# A minibinder interface, one substitution at a time

The target was a pyridoxamine 5'-phosphate oxidase N-terminal domain-containing protein from an Acidimicrobiales bacterium.

Target sequence: MTLADERYVALTTFKKDGTPKPVPVWPVDAGDGRVGFITSSHTWKVKRMLNNANVQLQPSNARGQVKDGTEPVAGTAKVVNGATFEAMNKKVKKKYGYQLKIINFMHGIPGAKTGHANDRAVIITLDNG

Starting binder sequence: MNVMDRFLKLLAKYMSKYKNLREFVAGLPSDIKDFFWDLSDLVVEYAEGKLSKKEYSKELKKFEKKLKKFKGNPEGYEFLKKYLKAAKEIQ

A model of the two together, with the target as the first chain:
Amino acid sequence: MTLADERYVALTTFKKDGTPKPVPVWPVDAGDGRVGFITSSHTWKVKRMLNNANVQLQPSNARGQVKDGTEPVAGTAKVVNGATFEAMNKKVKKKYGYQLKIINFMHGIPGAKTGHANDRAVIITLDNG
Amino acid sequence: MNVMDRFLKLLAKYMSKYKNLREFVAGLPSDIKDFFWDLSDLVVEYAEGKLSKKEYSKELKKFEKKLKKFKGNPEGYEFLKKYLKAAKEIQ
């Protein structure tokens, strides 16, 4: 099982002073052993990755609590848009389609929030792969 | 009607008293939210065809046992009970 096969991973990005900032993300296969996810360019994690591309990934639950018996994997993040973003967005909607249905039911607003908020893909090349 | 559509139809029926489910869930204690999201993941696995009916039923019984520990929070317990009821009815 790879990190891209996990339902959730904790992504750790770093502030300029080195402070770690972990958040959960929805990983997908980005090809060639890489891991992708989608996000908004307006988030602090994107700003941190543009300043420092070094990241860590670790299997987690939906809240970002890491799984026992796992270790963080270091990687290098590349923030992208355009066709690569569209390809990753399509994979996310396929992999998390039923989770999105539950989330949208709770909001009462089908589907639109993901399309409005997310405008970037992050492609992570892992140090162990 | 697929498994997920049936589940959401049942939720619409059982959760009709909640004006804003997102806000209600966000206000629950973290252990109750963890139960909710863990059970949601189980329903998703079943809807994706990754579990047989027998496997799903076995996992649901574990959630039934865990539910009892939330009786000290009646609003959270009632919500989780309805959510679990819907999850059981899609078998």

All structures and binding outcomes described here were computed, and none was measured.

## Around the target's Arg7 and Phe105

The first step, K50E, appeared strongly detrimental to predicted binding. The binder's loop residue Lys50 had sat near the target's similarly charged Arg7, whereas Glu50 made no lasting contact. Removing a repulsion would ordinarily help, so the contacts did not explain the loss. The starting sequence remained the working design.

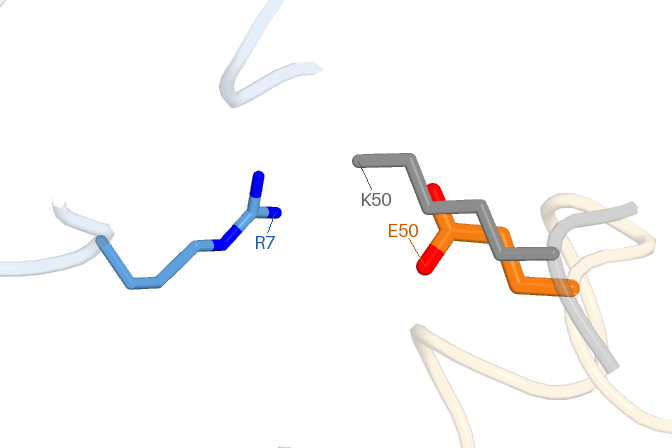
K50E beside the target's Arg7, with the old side chain in gray, the new one in orange and the target in blue. In every panel, a dashed line is a polar contact in that particular model; a bond that most other predictions lack is treated as absent in the text.

When A12G was introduced in the binder's first helix, the predicted complex was about as tight as before. Ala12 had rested against the target's Phe105, which glycine only grazed. The methyl group seemed to contribute little, and alanine stayed.

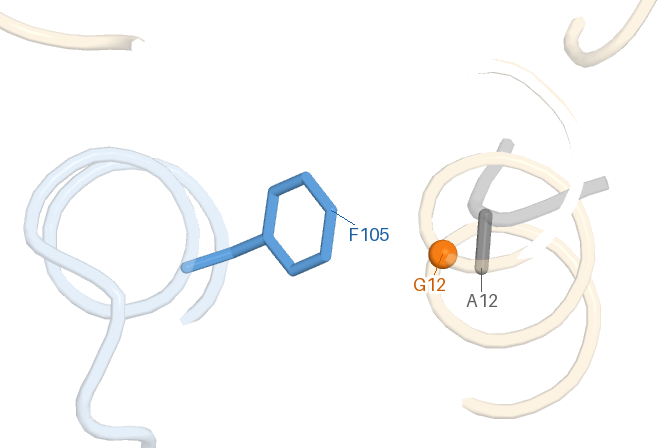
A12G and the target's Phe105.

According to the prediction, A12K made the binder no better or worse at holding the target. Despite its length, lysine made only glancing contact with the target's Phe105, where alanine had packed. It was not kept.

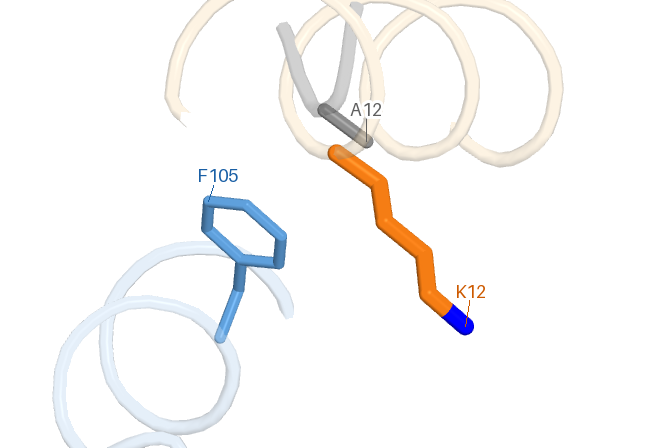
A12K and the target's Phe105.

## The binder's third helix

I'd call D41L a predicted loser for binding the target. The binder's Asp41 had lain against the target's Tyr8 and hydrogen-bonded to it; leucine leaned on the target's Arg7 instead. A hydrocarbon side chain cannot form that bond, which probably accounted for the loss. Aspartate stayed.

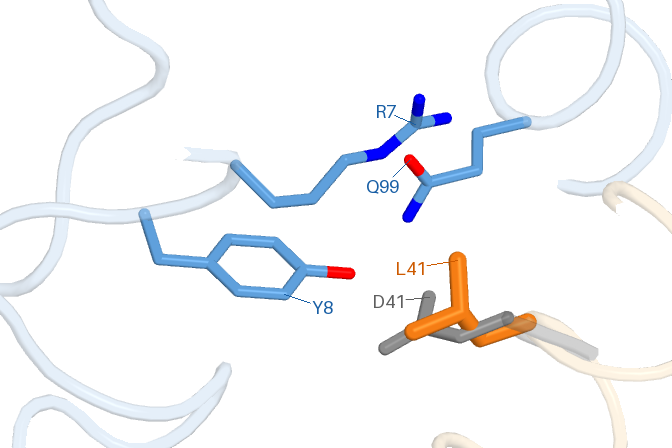
D41L with the target's Arg7, Tyr8 and Gln99.

Per the model, binding after E45D moved upward relative to the working design. The binder's Glu45 had lacked a stable partner, but the shorter Asp45 formed a salt bridge with the target's Arg7. The binder's Asp41 also gained packing and a salt bridge with that arginine, while its Glu48 lost one. Since the charge was unchanged, better placement of the carboxylates was the likely benefit. E45D entered the working design.

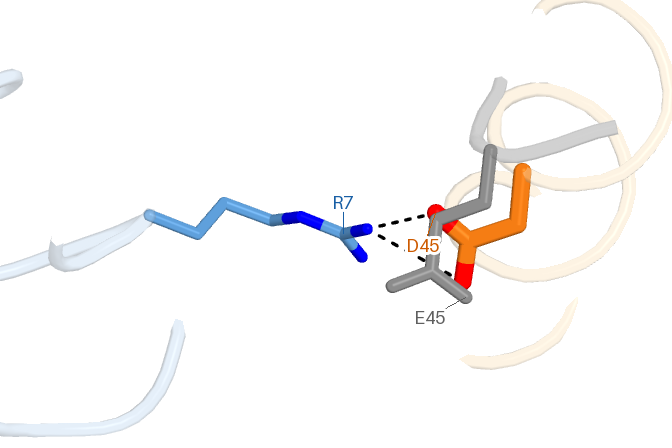
E45D beside the target's Arg7.

S40W appeared severely detrimental to modelled binding. The binder's Ser40 had only brushed the target's Ile102, while tryptophan pressed against target residues Tyr98, Gln99 and Ile102. Despite further gains elsewhere, the binder's first helix suffered: Met4 lost the target's Lys101 and Ile102, and Leu8 also lost Ile102. The bulky ring may have wedged apart surfaces that already fitted, and it was rejected.

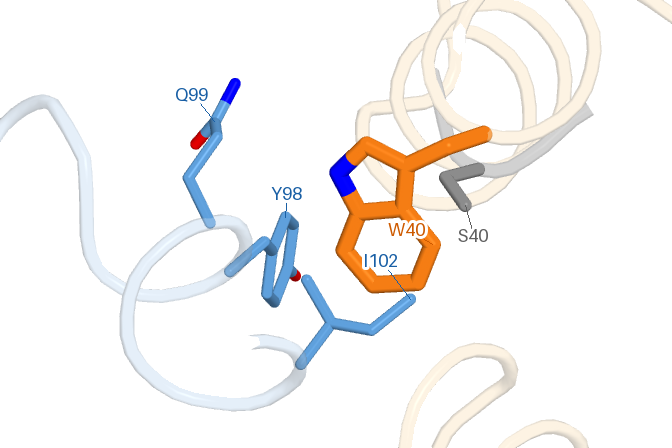
S40W among the target's Tyr98, Gln99 and Ile102.

When D34N was introduced, the predicted complex was tighter. The binder's Asp34 had formed a salt bridge with the target's Arg63. Neutral Asn34 hydrogen-bonded to that arginine and packed against it, while the binder's Asp38 took up the salt bridge. The advantage plausibly came from adding an amide partner while preserving a charge pair. D34N was carried forward.

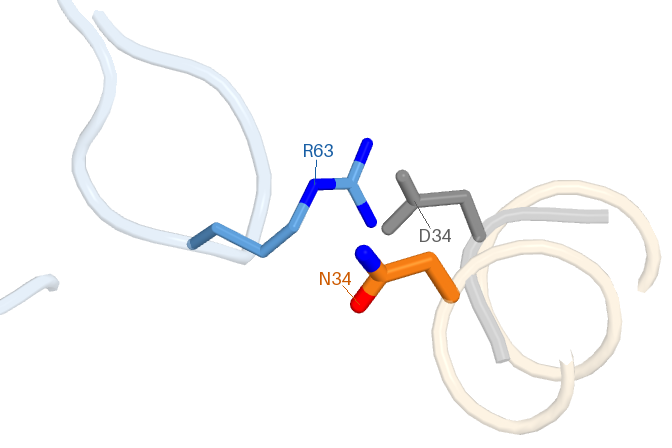
D34N beside the target's Arg63.

According to the prediction, F36Q made the binder better at holding the target. The binder's Phe36 had packed against the target's Met106, whereas glutamine scarcely reached Met106 or the nearby Ile102. Elsewhere on the binder, Trp37 gained a hydrogen bond to target Tyr8, Ser40 settled against target Ile102, and Phe79 met target Met106.

In exchange, the binder's Met4 left target Lys101, its Arg22 lost a backbone hydrogen bond with target Met106, and its Asn34 lost the hydrogen bond to target Arg63. Removing the ring may have let the surrounding surface seat better overall. F36Q joined the working design.

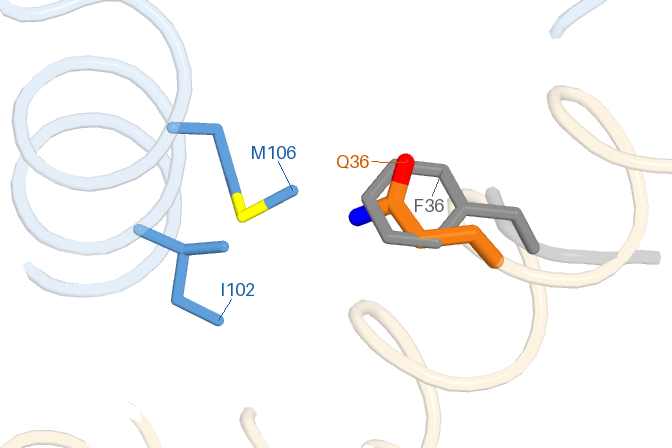
F36Q with the target's Ile102 and Met106.

I'd call the reversal N34D neutral for predicted binding. Aspartate kept asparagine's packing against the target's Arg63 and restored the salt bridge. Asparagine's earlier advantage may have faded because its hydrogen bond had disappeared with F36Q: a substitution's value can depend on its neighbours. The binder kept Asn34.

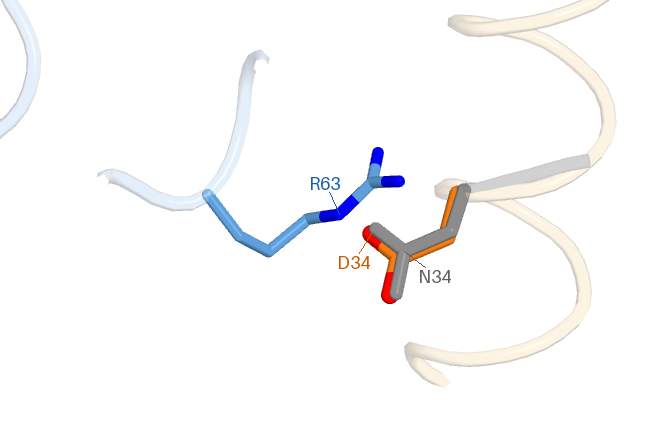
N34D beside the target's Arg63.

## Along the target's helical face, from Lys95 to His107

Per the model, binding after R22K, in the binder's second helix, moved neither up nor down. Arginine and lysine, both long and positive, each lay against the target's His107. The working design was unchanged.

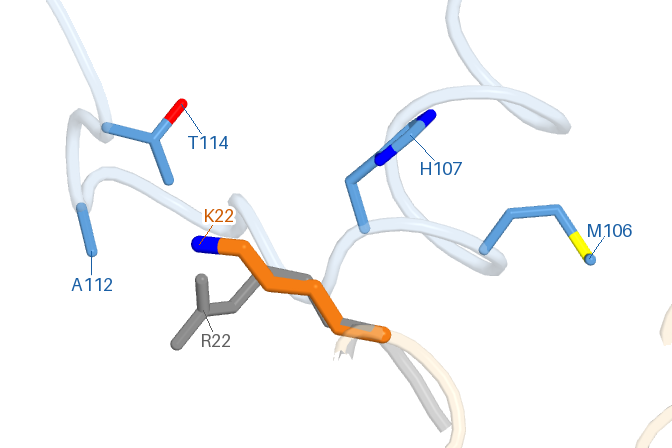
R22K with the target's Met106, His107, Ala112 and Thr114.

E48K appeared inconsequential for predicted binding. Like the binder's Glu48, lysine packed against the target's Tyr98, and it added a hydrogen bond to the backbone of target Lys95. The binder's Met15 and Trp37 gained packing too, and its Lys50 no longer sat close to target Arg7. These seemingly favorable changes brought no clear benefit, and glutamate stayed.

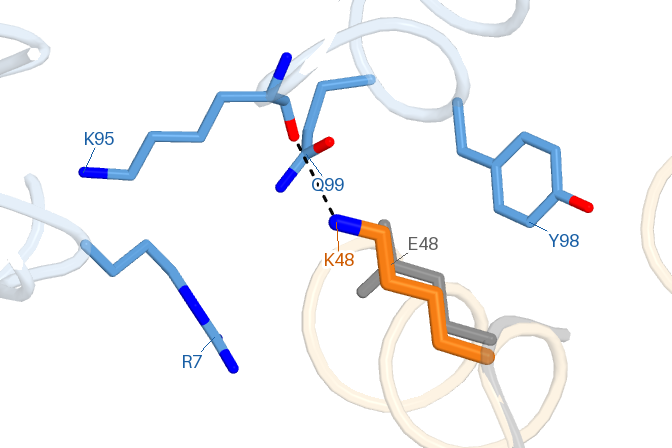
E48K with the target's Arg7, Lys95, Tyr98 and Gln99.

When L11W was introduced in the first helix, the modelled complex was far weaker. Tryptophan kept leucine's contact with the target's Phe105 and reached Met106 as well. However, the binder's Leu21 lost target Phe105, its Phe79 lost target Met106, and its Asp41 stopped packing against target Arg7, although its Glu48 regained a salt bridge there. As with S40W, added bulk seemed to displace established contacts. Leucine was retained.

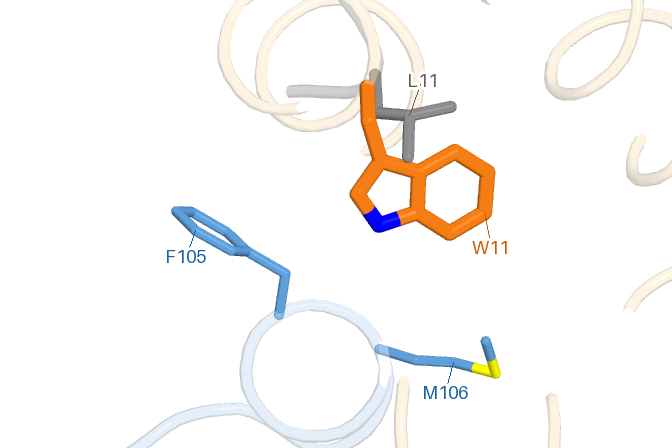
L11W with the target's Phe105 and Met106.

According to the prediction, R22F left the binder's hold on the target about the same. Phenylalanine preserved arginine's packing against the target's His107 and added contact with target Lys113. Positive charge was apparently dispensable here, but the substitution was not adopted.

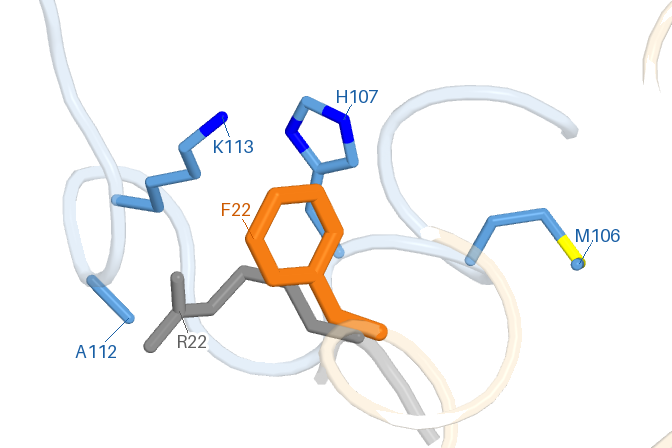
R22F with the target's Met106, His107, Ala112 and Lys113.

I'd call E48R neutral for computed binding. Arginine rested against the target's Tyr98, just as glutamate and lysine had. All three have a hydrocarbon stem that can lie against a ring, which may explain the indifference to charge. The binder kept Glu48.

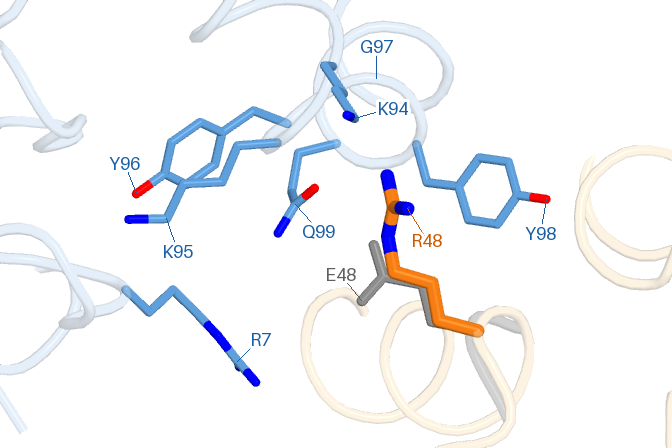
E48R with the target's Arg7 and its stretch from Lys94 to Gln99.

Per the model, binding after A47M stayed level with the working design. Methionine, like alanine, packed against the target's Tyr98. The binder's Met4 and Arg22 gained contacts, but its Asp5 lost a salt bridge to target Lys101 and its Leu8 lost target Ile102. Gains and losses may have cancelled, and alanine remained.

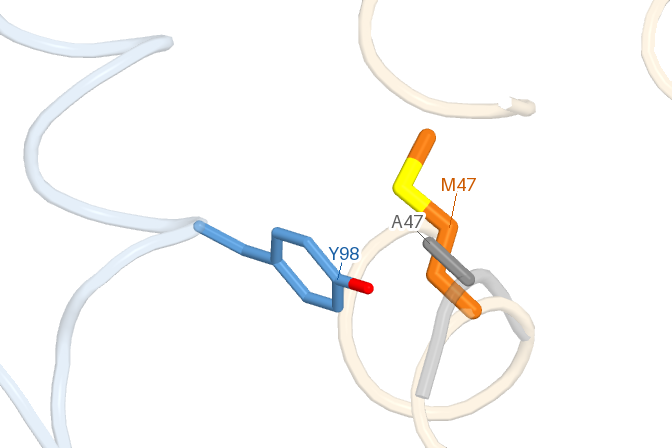
A47M beside the target's Tyr98.

L21K appeared to matter little for predicted binding. Lysine maintained leucine's packing against the target's Phe105 and Met106, presumably through its methylene groups. The binder's Arg22 recovered its backbone hydrogen bond with target Met106, while the binder's Tyr83 lost contact with that residue. The substitution was set aside.

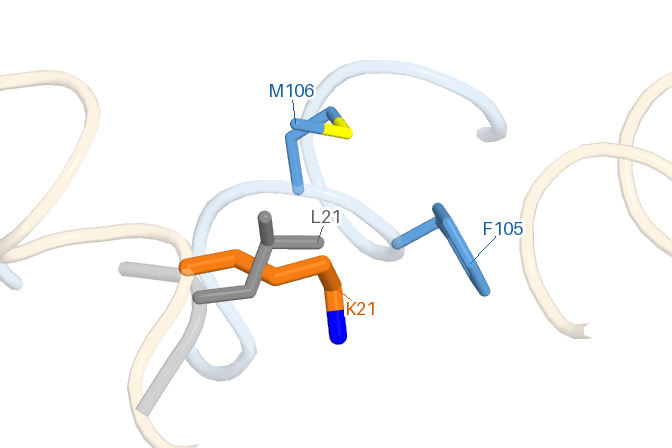
L21K with the target's Phe105 and Met106.

When A12S was introduced, the complex was essentially no different in predicted strength. Serine sat against the target's Phe105 as alanine had, consistent with the tolerance already seen for glycine and lysine. Alanine stayed.

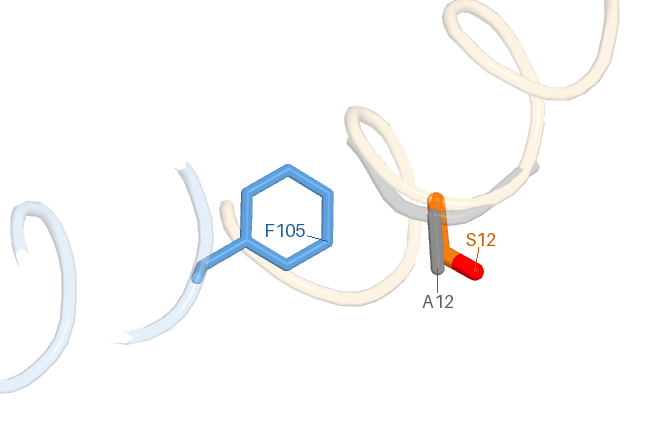
A12S and the target's Phe105.

## The interface as a whole

The best design combined E45D, D34N and F36Q. Its predicted binding was far better than that of the starting design, and its interface was modelled with confidence.

Final binder sequence: MNVMDRFLKLLAKYMSKYKNLREFVAGLPSDIKNFQWDLSDLVVDYAEGKLSKKEYSKELKKFEKKLKKFKGNPEGYEFLKKYLKAAKEIQ

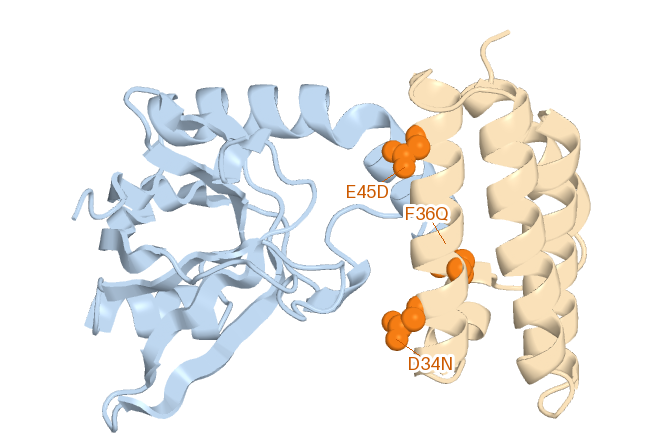
The final complex, with the target in pale blue, the binder in pale orange and the side chains that differ from the start as orange spheres.

The predictions favored a largely hydrophobic cover for the target's Tyr98, Ile102, Ile103, Phe105 and Met106. The binder supplied it chiefly through Met4, Phe7, Leu8, Leu11, Leu21, Trp37, Val44, Phe79 and Tyr83, though most of these were never varied. Fit seemed to count for more than bulk, with glutamine preferred over phenylalanine at binder position 36.

Against the target's loops, the predictions favored well-placed polar groups: short acidic side chains at binder positions 41 and 45 for target Arg7, hydrogen-bonding partners at 37 and 41 for target Tyr8, and an acid at 38 for target Arg63. Once F36Q was present, asparagine or aspartate served at 34. Binder positions 12, 21, 22, 47 and 48 tolerated the alternatives tried without benefiting from them.

The binder substitutions to avoid, on these predictions, were tryptophan at 11 or 40, leucine in place of the hydrogen-bonding Asp41, and glutamate in place of Lys50.